Engineer: How can a minibinder cover a nonpolar patch ringed by charged side chains, which are costly to strip of water? That is the problem at this site on pseudoazurin.

The target is: MIIRSLTALLLLTGPVWAEVHEVKMLNSNDTGNMVYEPDFLTVAPGDTIKFIPTDPSHNAESIKEMTPEGAEPIKGKINQELEVTLTEEGIYGIKCTPHYAMGMVMLIEVGEGHEITLPEKMPRGVQNRFDDILERAGREAS

The starting binder is: EEEEFSEDDKDDIMVFFFENYPDLADKFVEKFGEDIGDYDEFLEALYKYLKNDEELYKLIYEAFQ

Modelled complex:
């Protein structure tokens, strides 16, 4: 007695292509002022993020405390398009350098199911924006 | 005697400046252009900039009292 069904694992093995995800840097949208659009992304390892200077005076820079171990720091220049390819899995926090205190931040999850931990100290506007980003994404910080 | 902001107020000062003086804030950001440093360096530069404009500095200081 005891017959185990052999379940065939159906692998959908099409060509795997790295994707480019565009992120606009904006003075405003429906979620607020000084924003990335989108402001939360889940991407695959090896995908590229393309930051587009849609409005002037913005950049993209790593939040140091929210950078996976082994990942290269991101440091874009003001008013310039920036492409970054993300290979290390984890949570990447991104800020606009001049607008950080106003809450101009976003989150990028590379790979699925990562725990999101926010820095212990951050400007009040950043706390408020991360809370809003996570709520809209249906995610929680730990 | 020089009026001083607390270190705890510096982020809030930046928010106040950008919200109430947007054209001036945009010009300040353009001044750094491609050479903008990290946030701490930018914050320190703004604080020094504000201190050199006595009339603006006093207005902002009084708003935070």

Analyst: All structures and binding changes here are computational predictions, not observations. The starting binder is our template, and any variant that improves on the template takes its place. Replacements are always in the binder.

Engineer: Take D23->K + G37->D. D23, in helix 2, has no steady contact; loop residue G37 grazes target E61, K75 and T97.

Analyst: The pair is predicted to diminish binding. D37 forms a salt bridge with target K77, but binder E34 loses its hydrogen bond to target Q80, and binder D38 sits near target E61. That repulsion may help outweigh the new bridge.

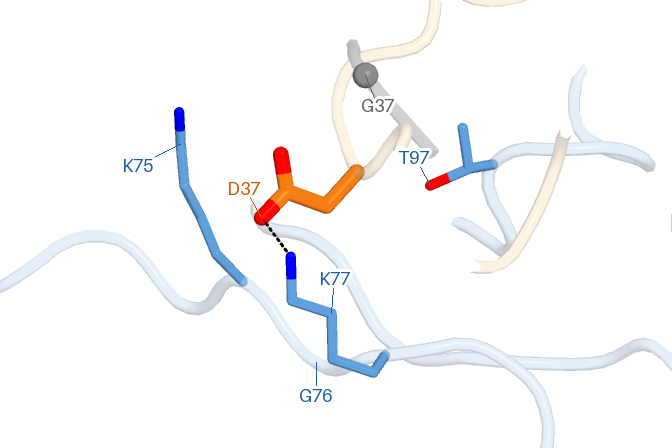
G37->D is shown with target K75, K77 and T97, the old side chain gray, the new orange and the target blue. The close-ups each come from a single predicted structure, whose polar contacts are dashed; the description keeps to bonds found in a majority of the models.

Engineer: And M14->V + E34->N + G37->D? M14, in helix 1, touches target A101. E34, in helix 2, pairs with target K77 and hydrogen-bonds to Q80.

Analyst: A predicted gain, making this the template. V14 still touches target A101, while N34 hydrogen-bonds to the backbone of target I78. Binder E30 gains a hydrogen bond to target N79, though binder I36 loses its packing. The new bonds may explain the gain, but no replacement can be credited alone.

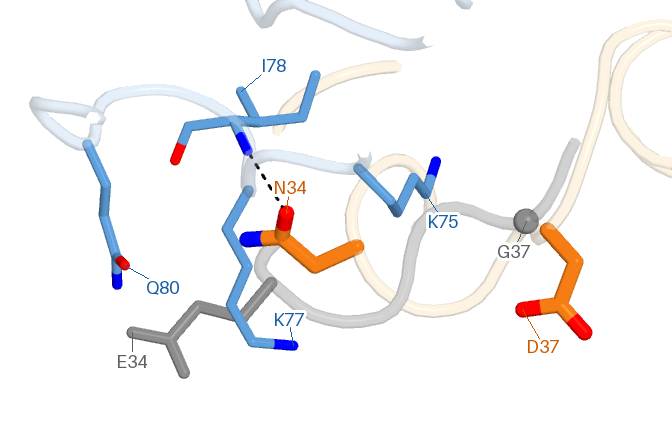
E34->N + G37->D appears with target K75, K77, I78 and Q80.

Engineer: What about D38->F + F42->L? Loop residue D38 brushes target E61 and T97; F42, in helix 3, rests on target P98.

Analyst: This is predicted to be very harmful, and no reliable binding arrangement emerges. Leucine may cover the proline less well than an aromatic ring, or the loop may need its aspartate.

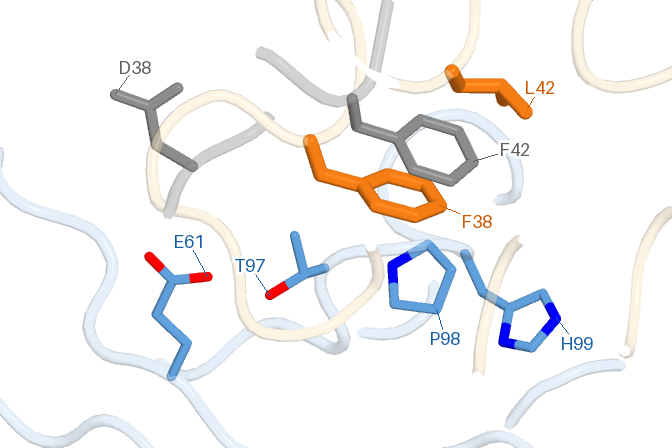
D38->F + F42->L is overlaid on the template complex near target E61, T97 and P98.

Engineer: Consider F18->V + N34->E. F18, in helix 1, lies against target H99 and M102; N34 meets target K77 and I78.

Analyst: Binding is predicted to diminish sharply, with the binder's placement uncertain. Valine probably cannot span the surface that the ring covers, though the returning acid may contribute.

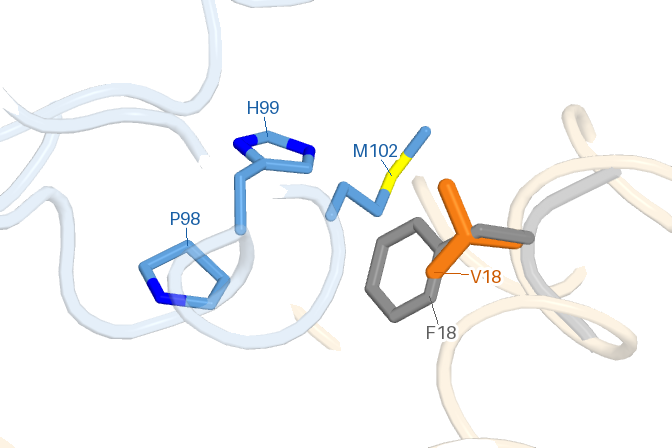
F18->V is drawn beside target P98, H99 and M102.

Engineer: What does N34->D + E41->D do? N34 bonds to the target I78 backbone; E41, in helix 3, has no lasting contact.

Analyst: It brings a predicted loss. D34 keeps that bond but no longer lies against target K77. A neutral amide may suit this spot better than an acid, despite the nearby lysine.

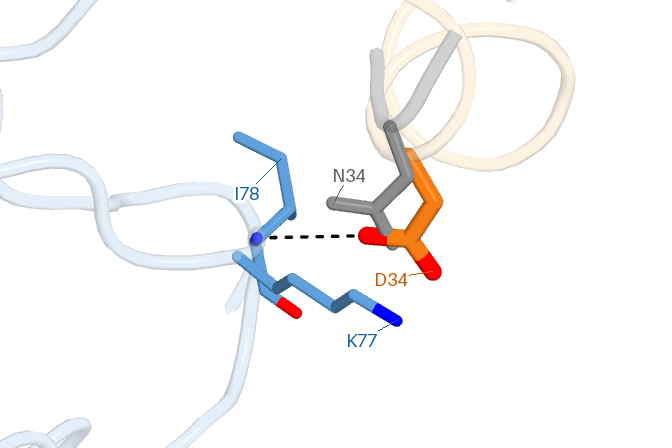
N34->D appears with target K77 and I78.

Engineer: And D26->A + D38->I? D26, in helix 2, skims target S57, as D38 does target E61 and T97.

Analyst: The predicted loss is large, with no dependable complex. Such light contacts do not explain it.

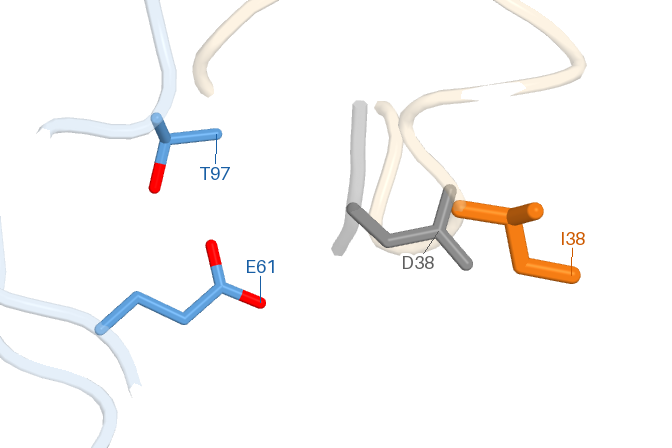
D38->I is shown near target E61 and T97.

Engineer: How about D11->G + G33->F? D11, in helix 1, leans on target P123; G33, in helix 2, just reaches target I78.

Analyst: They are predicted to diminish binding greatly, leaving the interface undefined. Glycine might loosen helix 1, or phenylalanine might crowd a tight space.

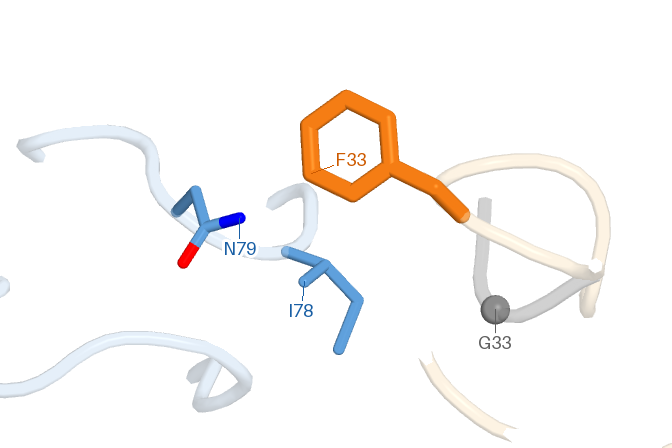
G33->F is drawn with target I78 and N79.

Engineer: Take D38->A + Y39->L. Next to the lightly engaged D38, Y39 of helix 3 covers target Y100 and A101.

Analyst: That is predicted to be very harmful, and the binder finds no convincing position. Losing the broad aromatic contact could be responsible, as could changing the loop.

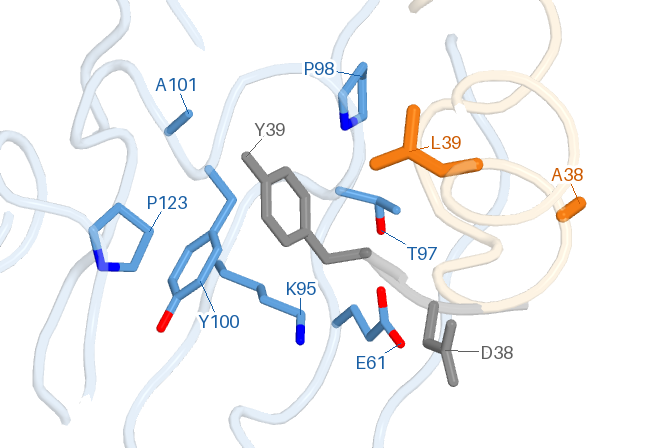
D38->A + Y39->L is overlaid on the template complex near target E61, T97, Y100 and A101.

Engineer: What of F18->Y + E30->T + G33->V? F18 contacts target H99 and M102, E30 in helix 2 hydrogen-bonds to target S57 and N79, and G33 grazes target I78.

Analyst: A large predicted loss. Y18 keeps the ring's contacts and V33 presses against target I78, but T30 makes neither hydrogen bond, and binder Y39 leaves target A101. Burying a hydroxyl or replacing the glycine may be costly; the causes cannot be separated here.

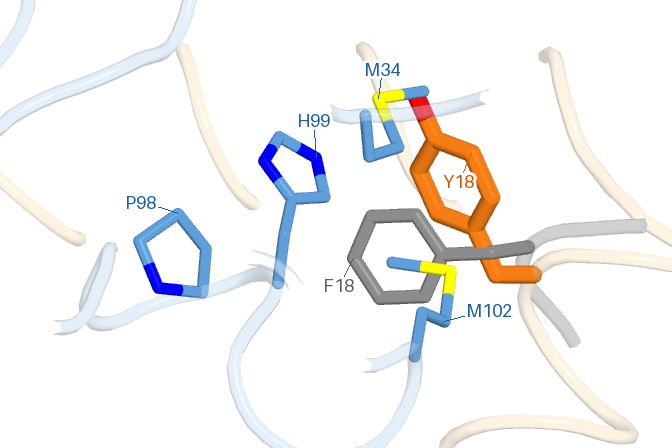
F18->Y appears among target M34, P98, H99 and M102.

Engineer: And D12->E + V15->R + I36->L? In helix 1, D12 pairs with target R124 and V15 touches target A101 and M102. Loop residue I36 makes a backbone hydrogen bond to target K75.

Analyst: The combination is predicted to be harmful. E12 preserves the salt bridge, but L36 only brushes target K75, and R15 loses target M102 while approaching R124. Neighboring positive charges are a plausible cause.

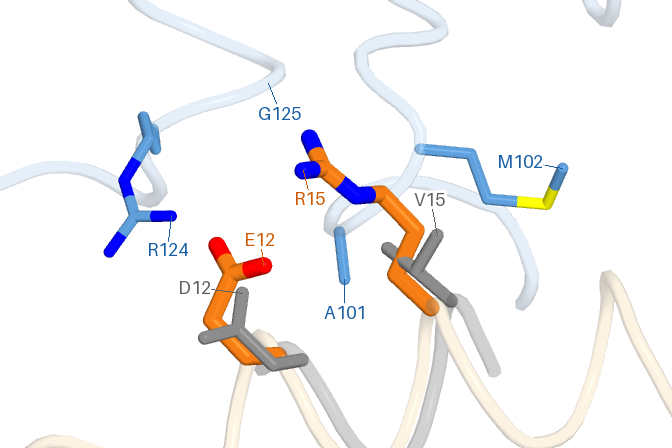
D12->E + V15->R is shown with target A101, M102 and R124.

Engineer: Consider D11->L + D12->Y + V29->Y. D11 meets target P123, D12 pairs with target R124, and V29, in helix 2, nestles among target S57, I78 and P98.

Analyst: Binding is predicted to diminish severely, with no trustworthy arrangement. Y12 cannot form the salt bridge, and Y29 may be too bulky for its niche.

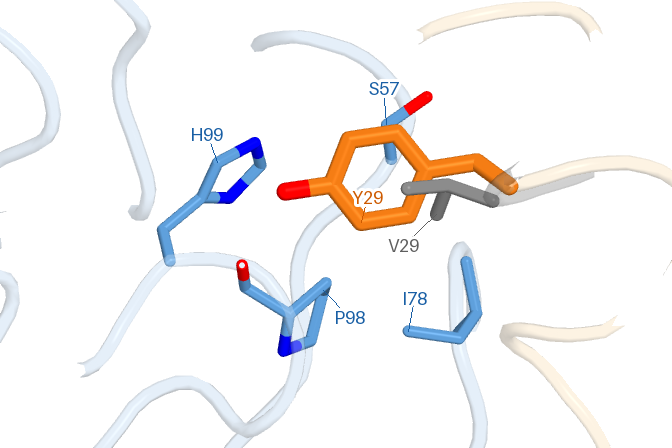
V29->Y is overlaid on the template complex near target S57, I78 and P98.

Engineer: What about D12->E + V14->R + Y39->K? D12 bridges to target R124, V14 touches target A101, and Y39 covers target Y100 and A101.

Analyst: The predicted loss is large, and the contacts are uncertain. E12 retains the bridge in an earlier variant, so suspicion falls more on putting positive charges against a largely nonpolar surface.

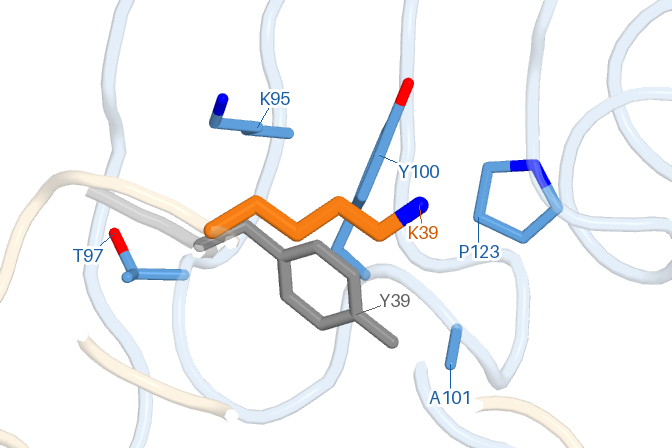
Y39->K is overlaid on the template complex near target K95, Y100 and A101.

Engineer: And I13->V + I36->A? I13, in helix 1, has no persistent contact; I36 has its backbone bond to target K75.

Analyst: This pair is predicted to boost binding and joins the template. A36 keeps the bond, which needs no large side chain, and V13 stays off the target. The contacts do not explain the gain.

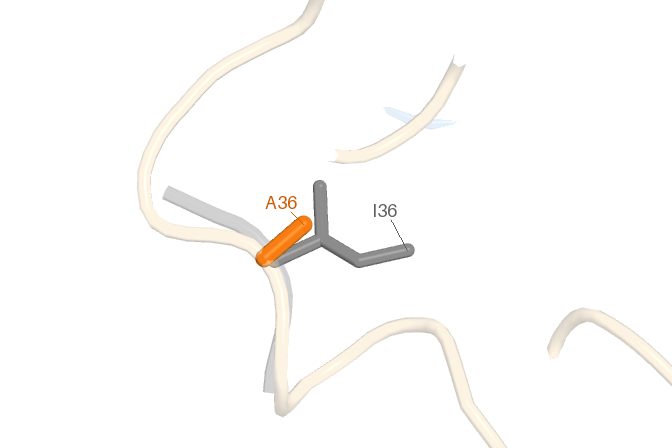
I36->A is shown with no target residue near enough to draw.

Engineer: Take E1->Q + E30->A + E62->D. E30 hydrogen-bonds to target S57 and N79; terminal E1 and helix 4's E62 lack steady contacts.

Analyst: These are predicted to be harmless, with binding about unchanged, so the template stays. A30 loses both bonds, suggesting that they add little, perhaps because water offers equally good partners.

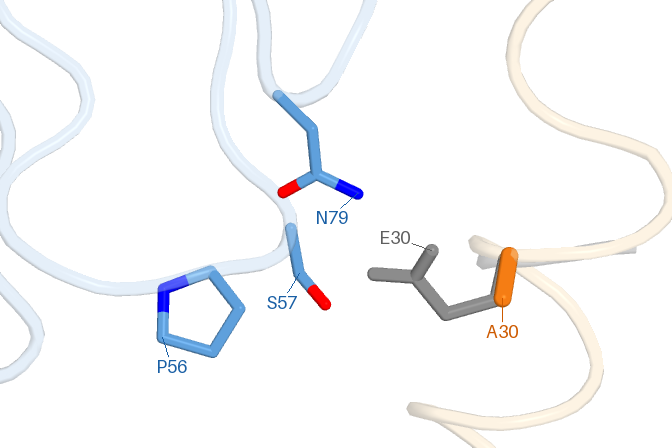
E30->A appears beside target P56, S57 and N79.

Engineer: How does F18->N + D38->K + F42->L fare? F18 covers target H99 and M102, D38 skims target E61 and T97, and F42 meets target P98.

Analyst: It is predicted to be very harmful. N18 retains only target M102, K38 and L42 have no steady contact, and binder Y39 shifts from target Y100 to P98. Removing both rings probably erodes the nonpolar center of the interface.

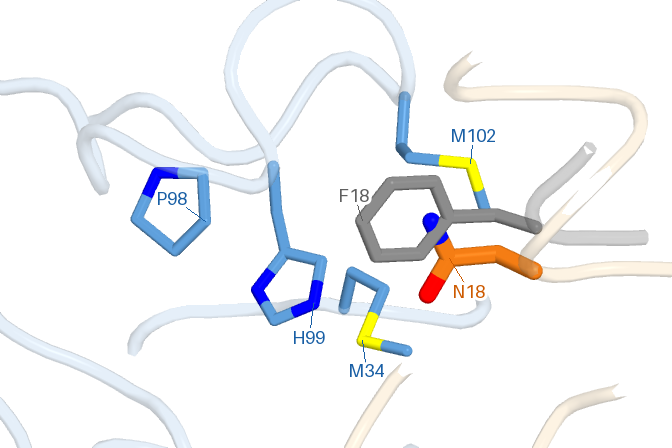
F18->N is drawn among target M34, P98, H99 and M102.

Engineer: And N34->M + Y39->L? N34 engages target K77 and I78; Y39 lies on target Y100.

Analyst: A large predicted loss, without a well-defined complex. Methionine lacks the hydrogen-bonding amide and leucine the aromatic ring; either could matter.

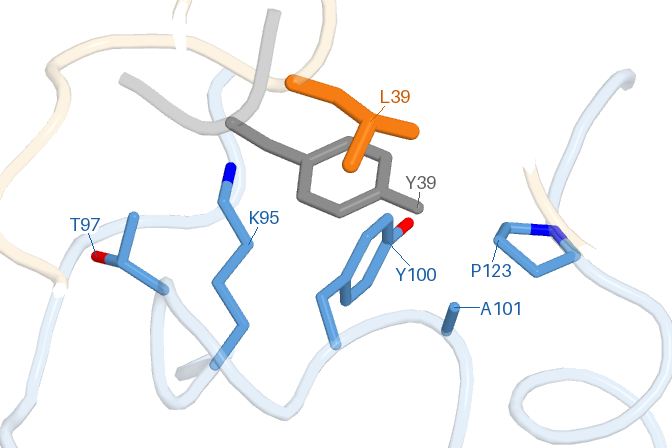
Y39->L is overlaid on the template complex near target K95, Y100 and A101.

Engineer: What of D26->T + V29->M + Y39->Q? D26 brushes target S57, V29 fits among target S57, I78 and P98, and Y39 contacts target Y100.

Analyst: They are predicted to diminish binding greatly, and placement is unreliable. Methionine may overfill the valine's niche, while glutamine may stand in poorly for a ring.

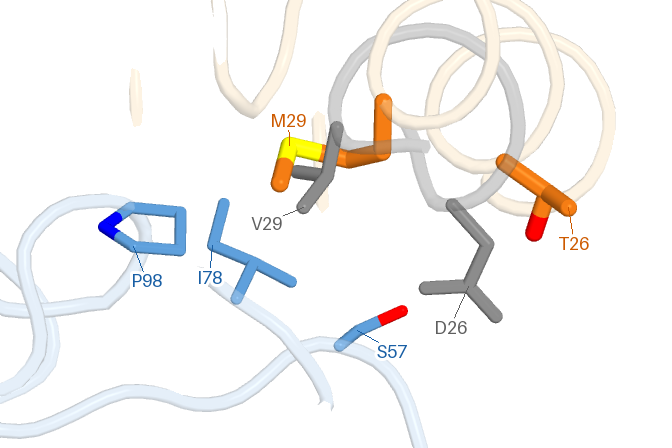
D26->T + V29->M appears with target S57, I78 and P98.

Engineer: Which design is best overall?

Analyst: The one carrying I13->V + M14->V + E34->N + I36->A + G37->D, with a large predicted gain over the start and a confidently modelled interface.

Its sequence is: EEEEFSEDDKDDVVVFFFENYPDLADKFVEKFGNDADDYDEFLEALYKYLKNDEELYKLIYEAFQ

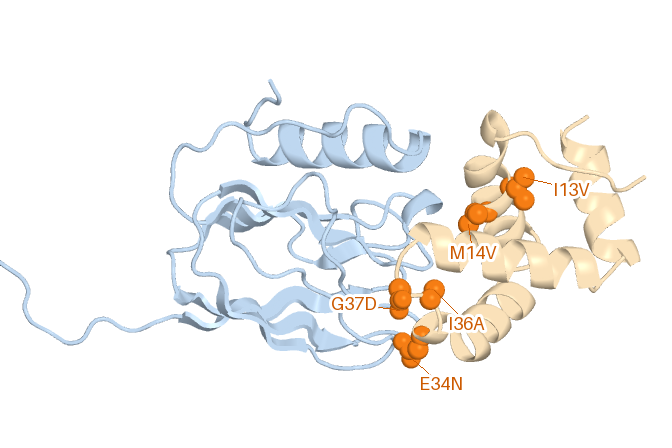
The final complex shows the target in pale blue, the binder in pale orange and side chains that differ from the start as orange spheres.

Engineer: So what does this target want from a binder?

Analyst: The predictions favor an aromatic center: binder F18 on target H99 and M102, Y39 on target Y100, and F42 on target P98. Compact nonpolar side chains fill in around it, with V14 and V15 at target A101 and V29 among target S57, I78 and P98. At the rim, they favor D11 against target P123, an acid at binder position 12 for target R124, a neutral amide at 34 for the target I78 backbone, and a small residue at 36 with a backbone bond to target K75. Binder E30 looks dispensable.

Because the replacements come in groups, each preference is an inference. On that basis, the predictions favor keeping binder G33 and D38, and avoiding loss of the aromatic rings, extra bulk at 29, an acid at 34, or positive charge at 14, 15 and 39.